# Editing a minibinder against a DUF2249 domain-containing protein

Our target was a DUF2249 domain-containing protein from Bdellovibrionales.

Target sequence: MKEFVIEAQKIEPMHRHSYIFESFDNLEGGDSLVIVNNHDPLPLLRQFGESRPNQFVDEYLEKGPNVWKLRLTKKKKEGCCGFCE

Starting minibinder, 82 residues: SGEEERELRALIRSIVEDWVEYFMSELRRRGVVREEEAERLAREMQREIERLPMPGVEPERARRLVLEAAELYYEKARRRLQ

Co-folded model of the target and the binder:
């Protein structure tokens, strides 16, 4: 399982959210994206919840005050089990 | 101090930038810009910023800096909706 780090403040504001979404979409299931920010990335997390419901698990690794880290883990699709034959 | 002031302005600007991008994303997704909805989202943004711990900063000063940053960035974002 791989973990990729994005320092949000190094990305131009207009491209920041789209770059992060593209990076998440390119993850394999079980891989993680860690957003490092200088403030609570709540606006980004809300946008993820609205656009990619049930596709990730979020976890704050650090909650400020100077450094915030939000990990988004892409869910694996459950494979067929005994019911699928 | 001057360094503390610069750090505060940079922090507030970063927060405002992210909330405005979220706000613009919502307006684009709905396809129609309604003034009432824009005001509601702006109030939510202001509330989120007011919840941030800012020791040593008077609330009026923080509010003024947020409004200054939001006004500049919001006008740029609104022009893109046209």

Every structure and change in binding here was predicted by computer, not measured at the bench.

## Trial 1: W19→E + Y22→N

Carrying W19→E + Y22→N, the binder was predicted to be far weaker than the starting design, our baseline. Both rings sat on binder helix 1. W19 lay against target L42, P43 and R46, while Y22 met target P43, R46 and Q47 and hydrogen-bonded to E50. The variant had no reliable placement, perhaps because smaller polar side chains could not cover that surface.

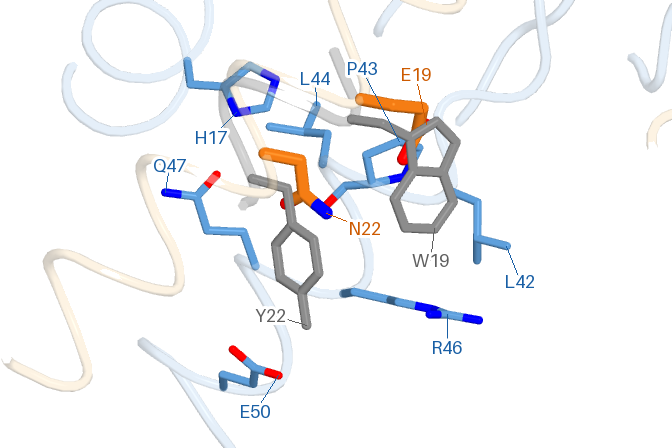
Y22→N + W19→E overlaid on the earlier pose, with old side chains gray, new ones orange, and target residues including L42, P43 and E50 blue. Only one of the repeated predictions is pictured each time, with dashes for its possible hydrogen bonds; the text goes by what most predictions agree on, which may be fewer bonds.

## Trial 2: E17→L + Y22→N + Y73→M + R80→Y

Think of these edits as a large downgrade to predicted binding. Binder E17 had touched target P13, binder R80 had touched target M14, and binder Y73 had grazed both. No dependable complex emerged. Losing the Y22 ring was again a suspect, though not isolated.

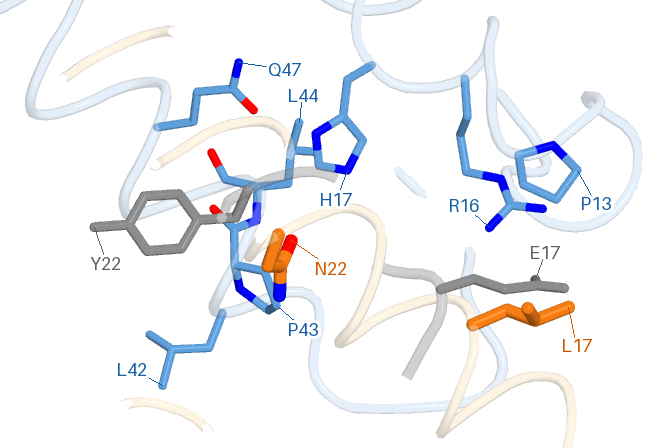
Y22→N + E17→L overlaid on the earlier pose, near target P13, H17 and P43.

## Trial 3: I15→V + Y22→F + E44→N

These edits were expected to lower affinity. Binder I15 had rested against target H39, while binder E44 had no steady partner. Valine shortened the side chain facing H39, and phenylalanine lacked the hydroxyl for bonding to target E50. Either might have mattered, but the new pose was uncertain.

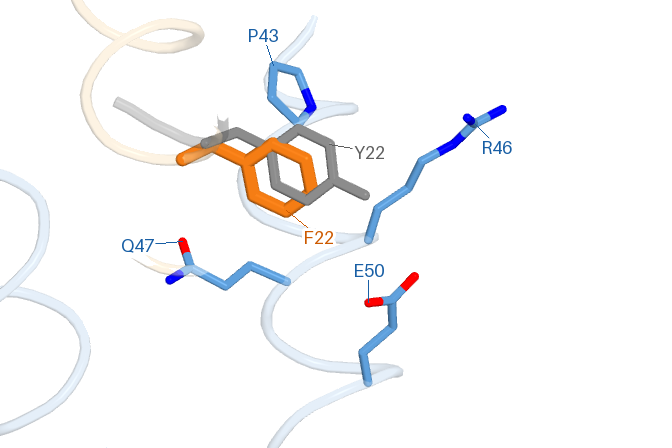
Y22→F beside target P43, R46, Q47 and E50.

## Trial 4: P55→R + R79→E

With this pair, the binder was modelled as weaker than the baseline and could not be placed reliably. Neither P55, in a binder loop, nor R79, on helix 3, had steadily touched the target, so contacts did not explain the result.

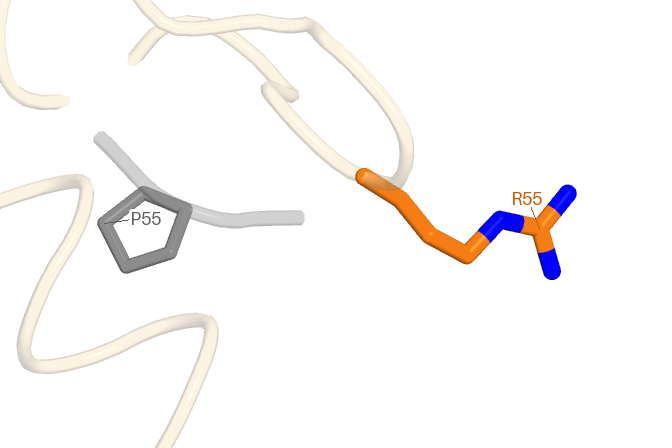
P55→R overlaid on the earlier pose, with no target residue close enough to draw.

## Trial 5: I15→L + Y22→Q + E48→G + R80→E

This set amounted to a large predicted downgrade, with no settled pose. It removed the Y22 ring and the carboxylate of binder E48, which had formed a salt bridge with target R46. Glycine may also have loosened helix 2.

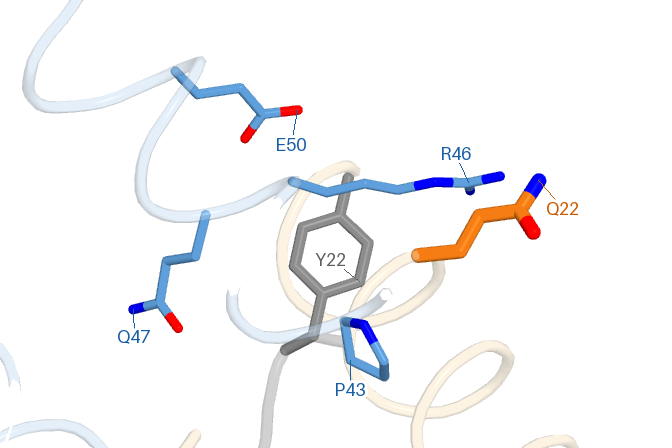
Y22→Q overlaid on the earlier pose, near target P43, R46, Q47 and E50.

## Trial 6: W19→Q + Y22→D + E48→M

Affinity was expected to fall with these edits. The binder gave up both rings around target P43 and its E48 salt bridge to target R46. Aspartate might also have repelled target E50, though the new geometry was too uncertain to say.

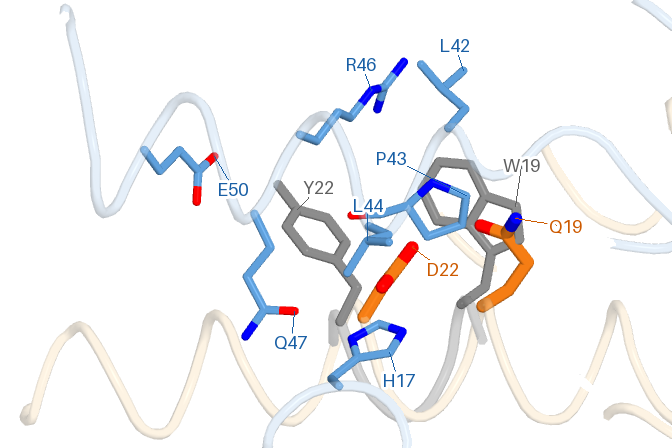
Y22→D + W19→Q overlaid on the earlier pose, near target L42, P43, R46 and E50.

## Trial 7: S14→F + I15→Y + D18→N

Carrying these edits, the binder was computed to be much weaker. Binder S14 had hydrogen-bonded to target Q9, and binder D18 had made a salt bridge to target R16 and a hydrogen bond to H39. No convincing pose remained. Adding bulky rings and removing a charge plausibly spoiled this polar patch.

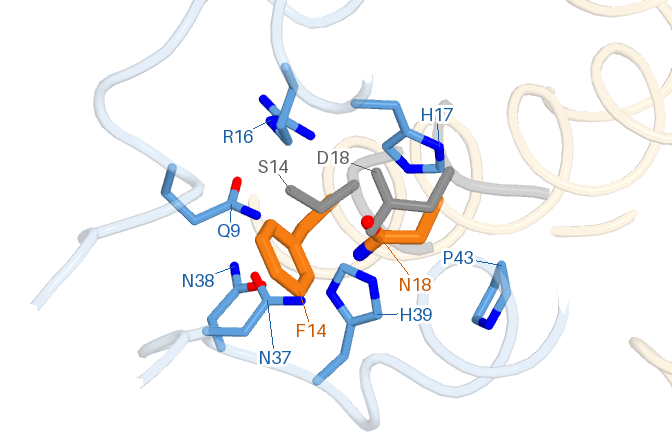
D18→N + S14→F overlaid on the earlier pose, near target Q9, R16 and H39.

## Trial 8: L52→I + K76→L

Think of this pair as a large upgrade to predicted binding, and it became the baseline. Neither binder position, 52 in a loop or 76 on helix 3, steadily touched the target before or after. Target R46 even lost its contact with binder W19 and its salt bridge with binder E48. The contacts did not explain the gain, although better packing within the binder was one possibility.

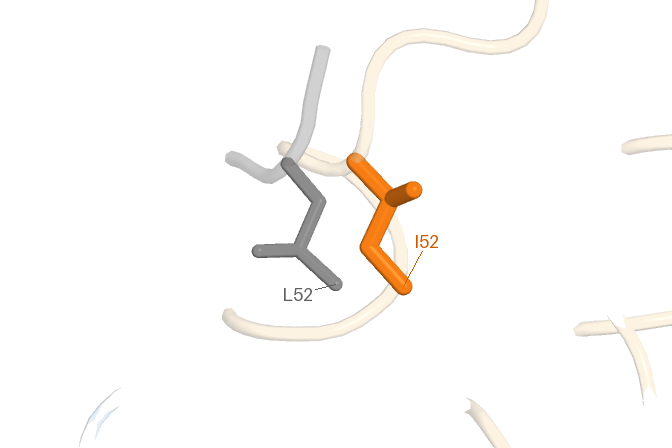
L52→I with the old binder overlaid on the new pose and no target residue close enough to draw.

## Trial 9: Y22→L + R29→N

These edits were expected to lower affinity sharply. Binder Y22 and R29 had both held target E50, by a hydrogen bond and a salt bridge respectively. Leucine offered no hydroxyl and asparagine no charge, which may be why the variant found no clear placement.

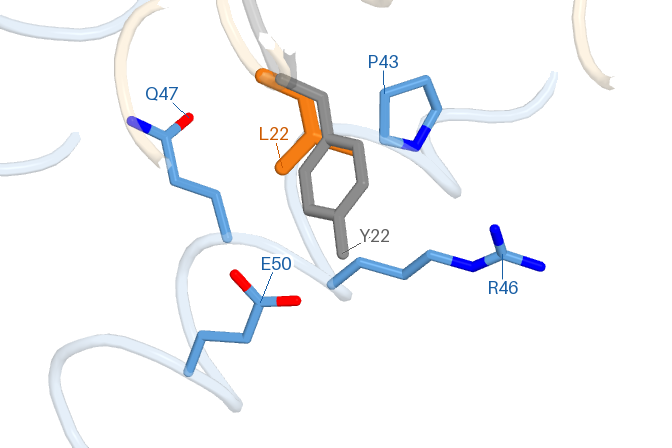
Y22→L beside target P43, R46, Q47 and E50.

## Trial 10: I15→W + E17→L + R40→K + E44→S

With this set, the binder was predicted to be far weaker, and its pose was unresolved. In the baseline, binder E44 formed a salt bridge with target R46, whose positive charge also lay near binder R40. Serine removed the attraction while lysine kept the like charge. Tryptophan may also have crowded target H39.

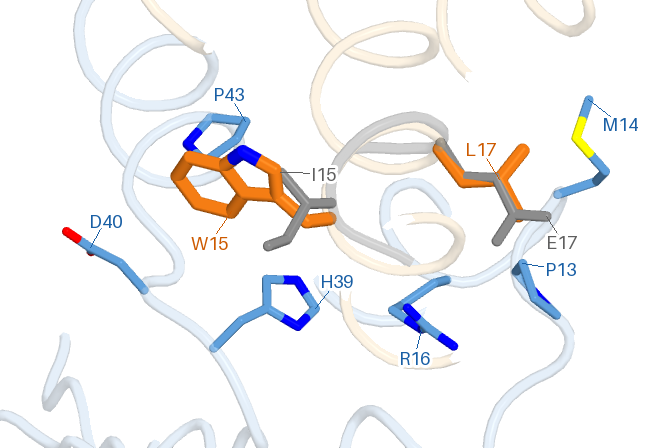
I15→W + E17→L near target P13, R16 and H39.

## Trial 11: I15→M + E17→D + E21→T + E26→Y

Count these edits as a large downgrade to modelled binding. Binder I15, E17 and E21 had leaned on target H39, P13 and H17, respectively. Disturbing those contacts perhaps outweighed any relief from removing binder E26's negative charge near target E50, but there was no trustworthy pose to check.

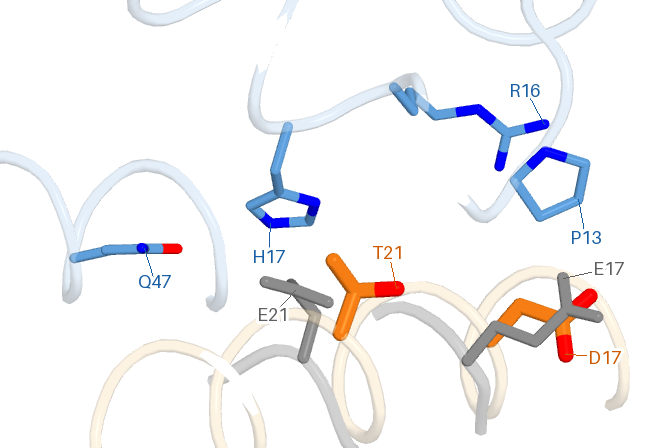
E21→T + E17→D near target P13, R16, H17 and Q47.

## Trial 12: E21→H + Y22→P

This pair was expected to cut affinity greatly. Binder E21 had met target H17, and binder Y22 had reached from target P43 to E50. Proline removed the aromatic ring and, lacking a backbone amide hydrogen, probably disrupted helix 1. The new contacts could not be assigned.

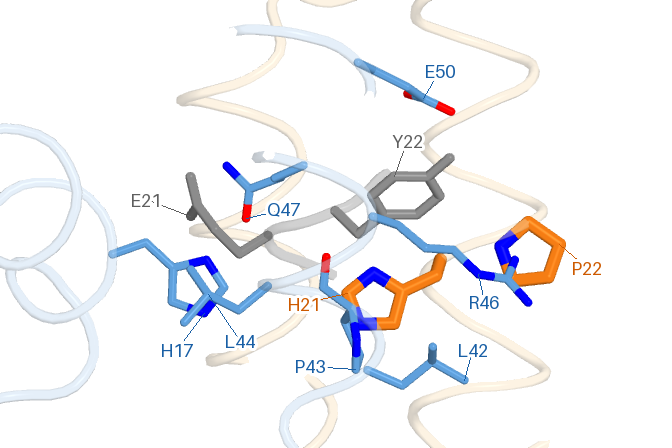
Y22→P + E21→H overlaid on the earlier pose, near target H17, P43 and E50.

## Trial 13: S25→F + E26→R + E48→A + A77→V

Carrying these edits, the binder was predicted to be stronger, and it became the baseline. On helix 1, S25 had touched only target Q47, whereas the larger F25 spread across Q47, E50 and S51. Next door, E26→R turned a like-charge pairing with target E50 into a salt bridge.

Binder R29 traded its own salt bridge for a hydrogen bond to E50's backbone, and binder E17 lost touch with target P13. Binder A48 and V77 made no steady target contact, so F25 and R26 seemed the likelier contributors, though neither was tested alone.

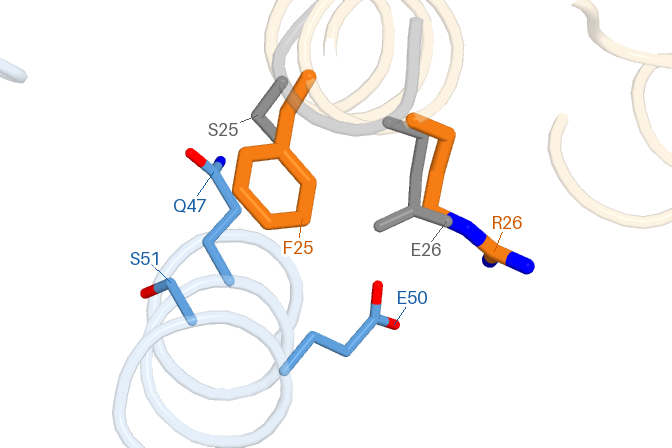
S25→F + E26→R beside target Q47, E50 and S51.

## Trial 14: I15→L + E21→R

Think of this pair as a steep downgrade to predicted binding. Yet binder L15 still met target H39, binder R21 still met target H17, and binder R29 regained its salt bridge with target E50. The contacts gave no explanation. Perhaps isoleucine's shape or glutamate's negative charge mattered beyond simply reaching a partner.

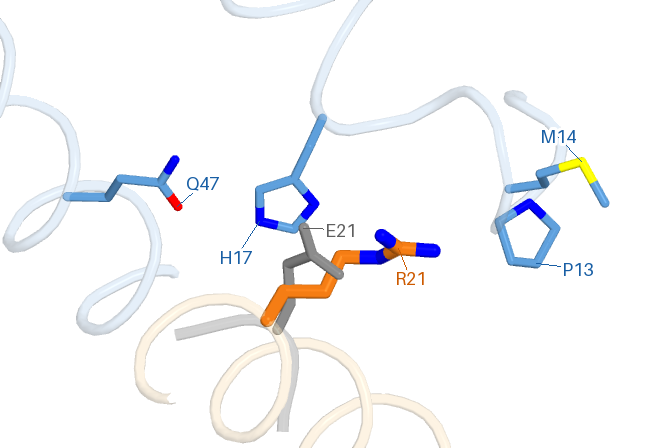
E21→R near target P13, M14, H17 and Q47.

## Trial 15: R30→G + A48→M + L67→E

These edits were expected to raise affinity, and they joined the baseline. Where alanine had made no steady contact, methionine reached from helix 2 to target D40 and L42, a plausible fit for a long, flexible, nonpolar side chain. Binder positions 30 and 67 had no steady partners before or after.

Elsewhere, binder Y22 picked up contact with target P43 and binder R29 recovered its salt bridge to target E50, though binder R40 came near the like-charged target R46. Methionine could not take sole credit, and it had not rescued the edits in trial 6.

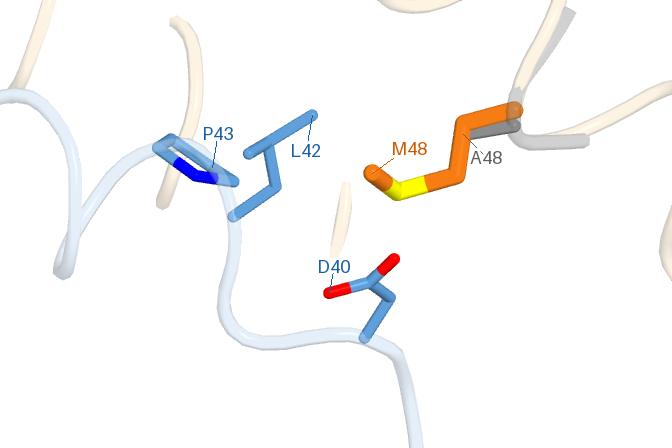
A48→M beside target D40, L42 and P43.

## Trial 16: W19→Y + Y22→S + R29→Y + M48→L

With these edits, the binder was modelled as far weaker than the baseline, with no dependable pose. Binder W19 and M48 had both touched target L42, and binder Y22 and R29 had both held target E50. Shorter side chains and a lost charge probably undermined both patches.

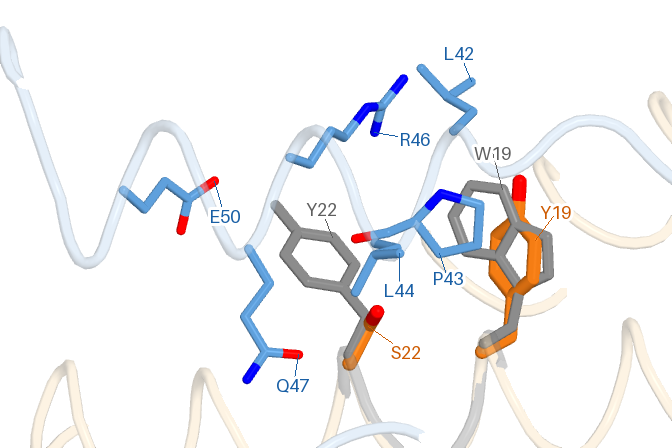
Y22→S + W19→Y overlaid on the earlier pose, near target L42, P43, R46 and E50.

## The final design: S25→F + E26→R + R30→G + E48→M + L52→I + L67→E + K76→L + A77→V

The best design came from trial 15, building on trials 8 and 13. It had a confidently modelled interface and was predicted to bind far better than the start.

Final sequence: SGEEERELRALIRSIVEDWVEYFMFRLRRGGVVREEEAERLAREMQRMIERIPMPGVEPERARRLVEEAAELYYELVRRRLQ

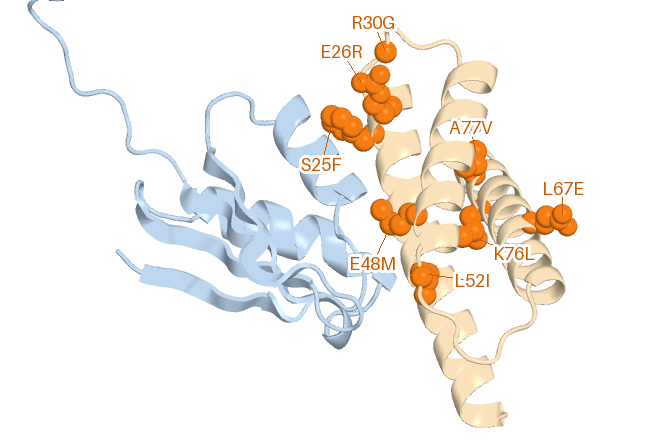
The final complex, with the target pale blue, the binder pale orange, and side chains that differ from the start as orange spheres.

So what did this target want? The predictions favored an interface carried by binder helix 1. It offered polar S14 and D18 to target Q9 and H39, nonpolar L11 and I15 around N38 and H39, and E21 to H17. Its aromatic W19, Y22 and F25 covered the target helix from L42 to S51, while its positive R26 and R29 paired with target E50. From helix 2, acidic E44 met target R46, and M48 reached target D40 and L42. The predictions also strongly favored binder I52 and L76 as a pair, without steady target contact.

They disfavored every variant that replaced binder I15, W19, Y22, E17 or E21, even conservatively, although those edits always came with others. By the same predictions, the things to avoid were losing the central rings, crowding the polar patch, putting proline in helix 1, and facing target E50 with a negative charge.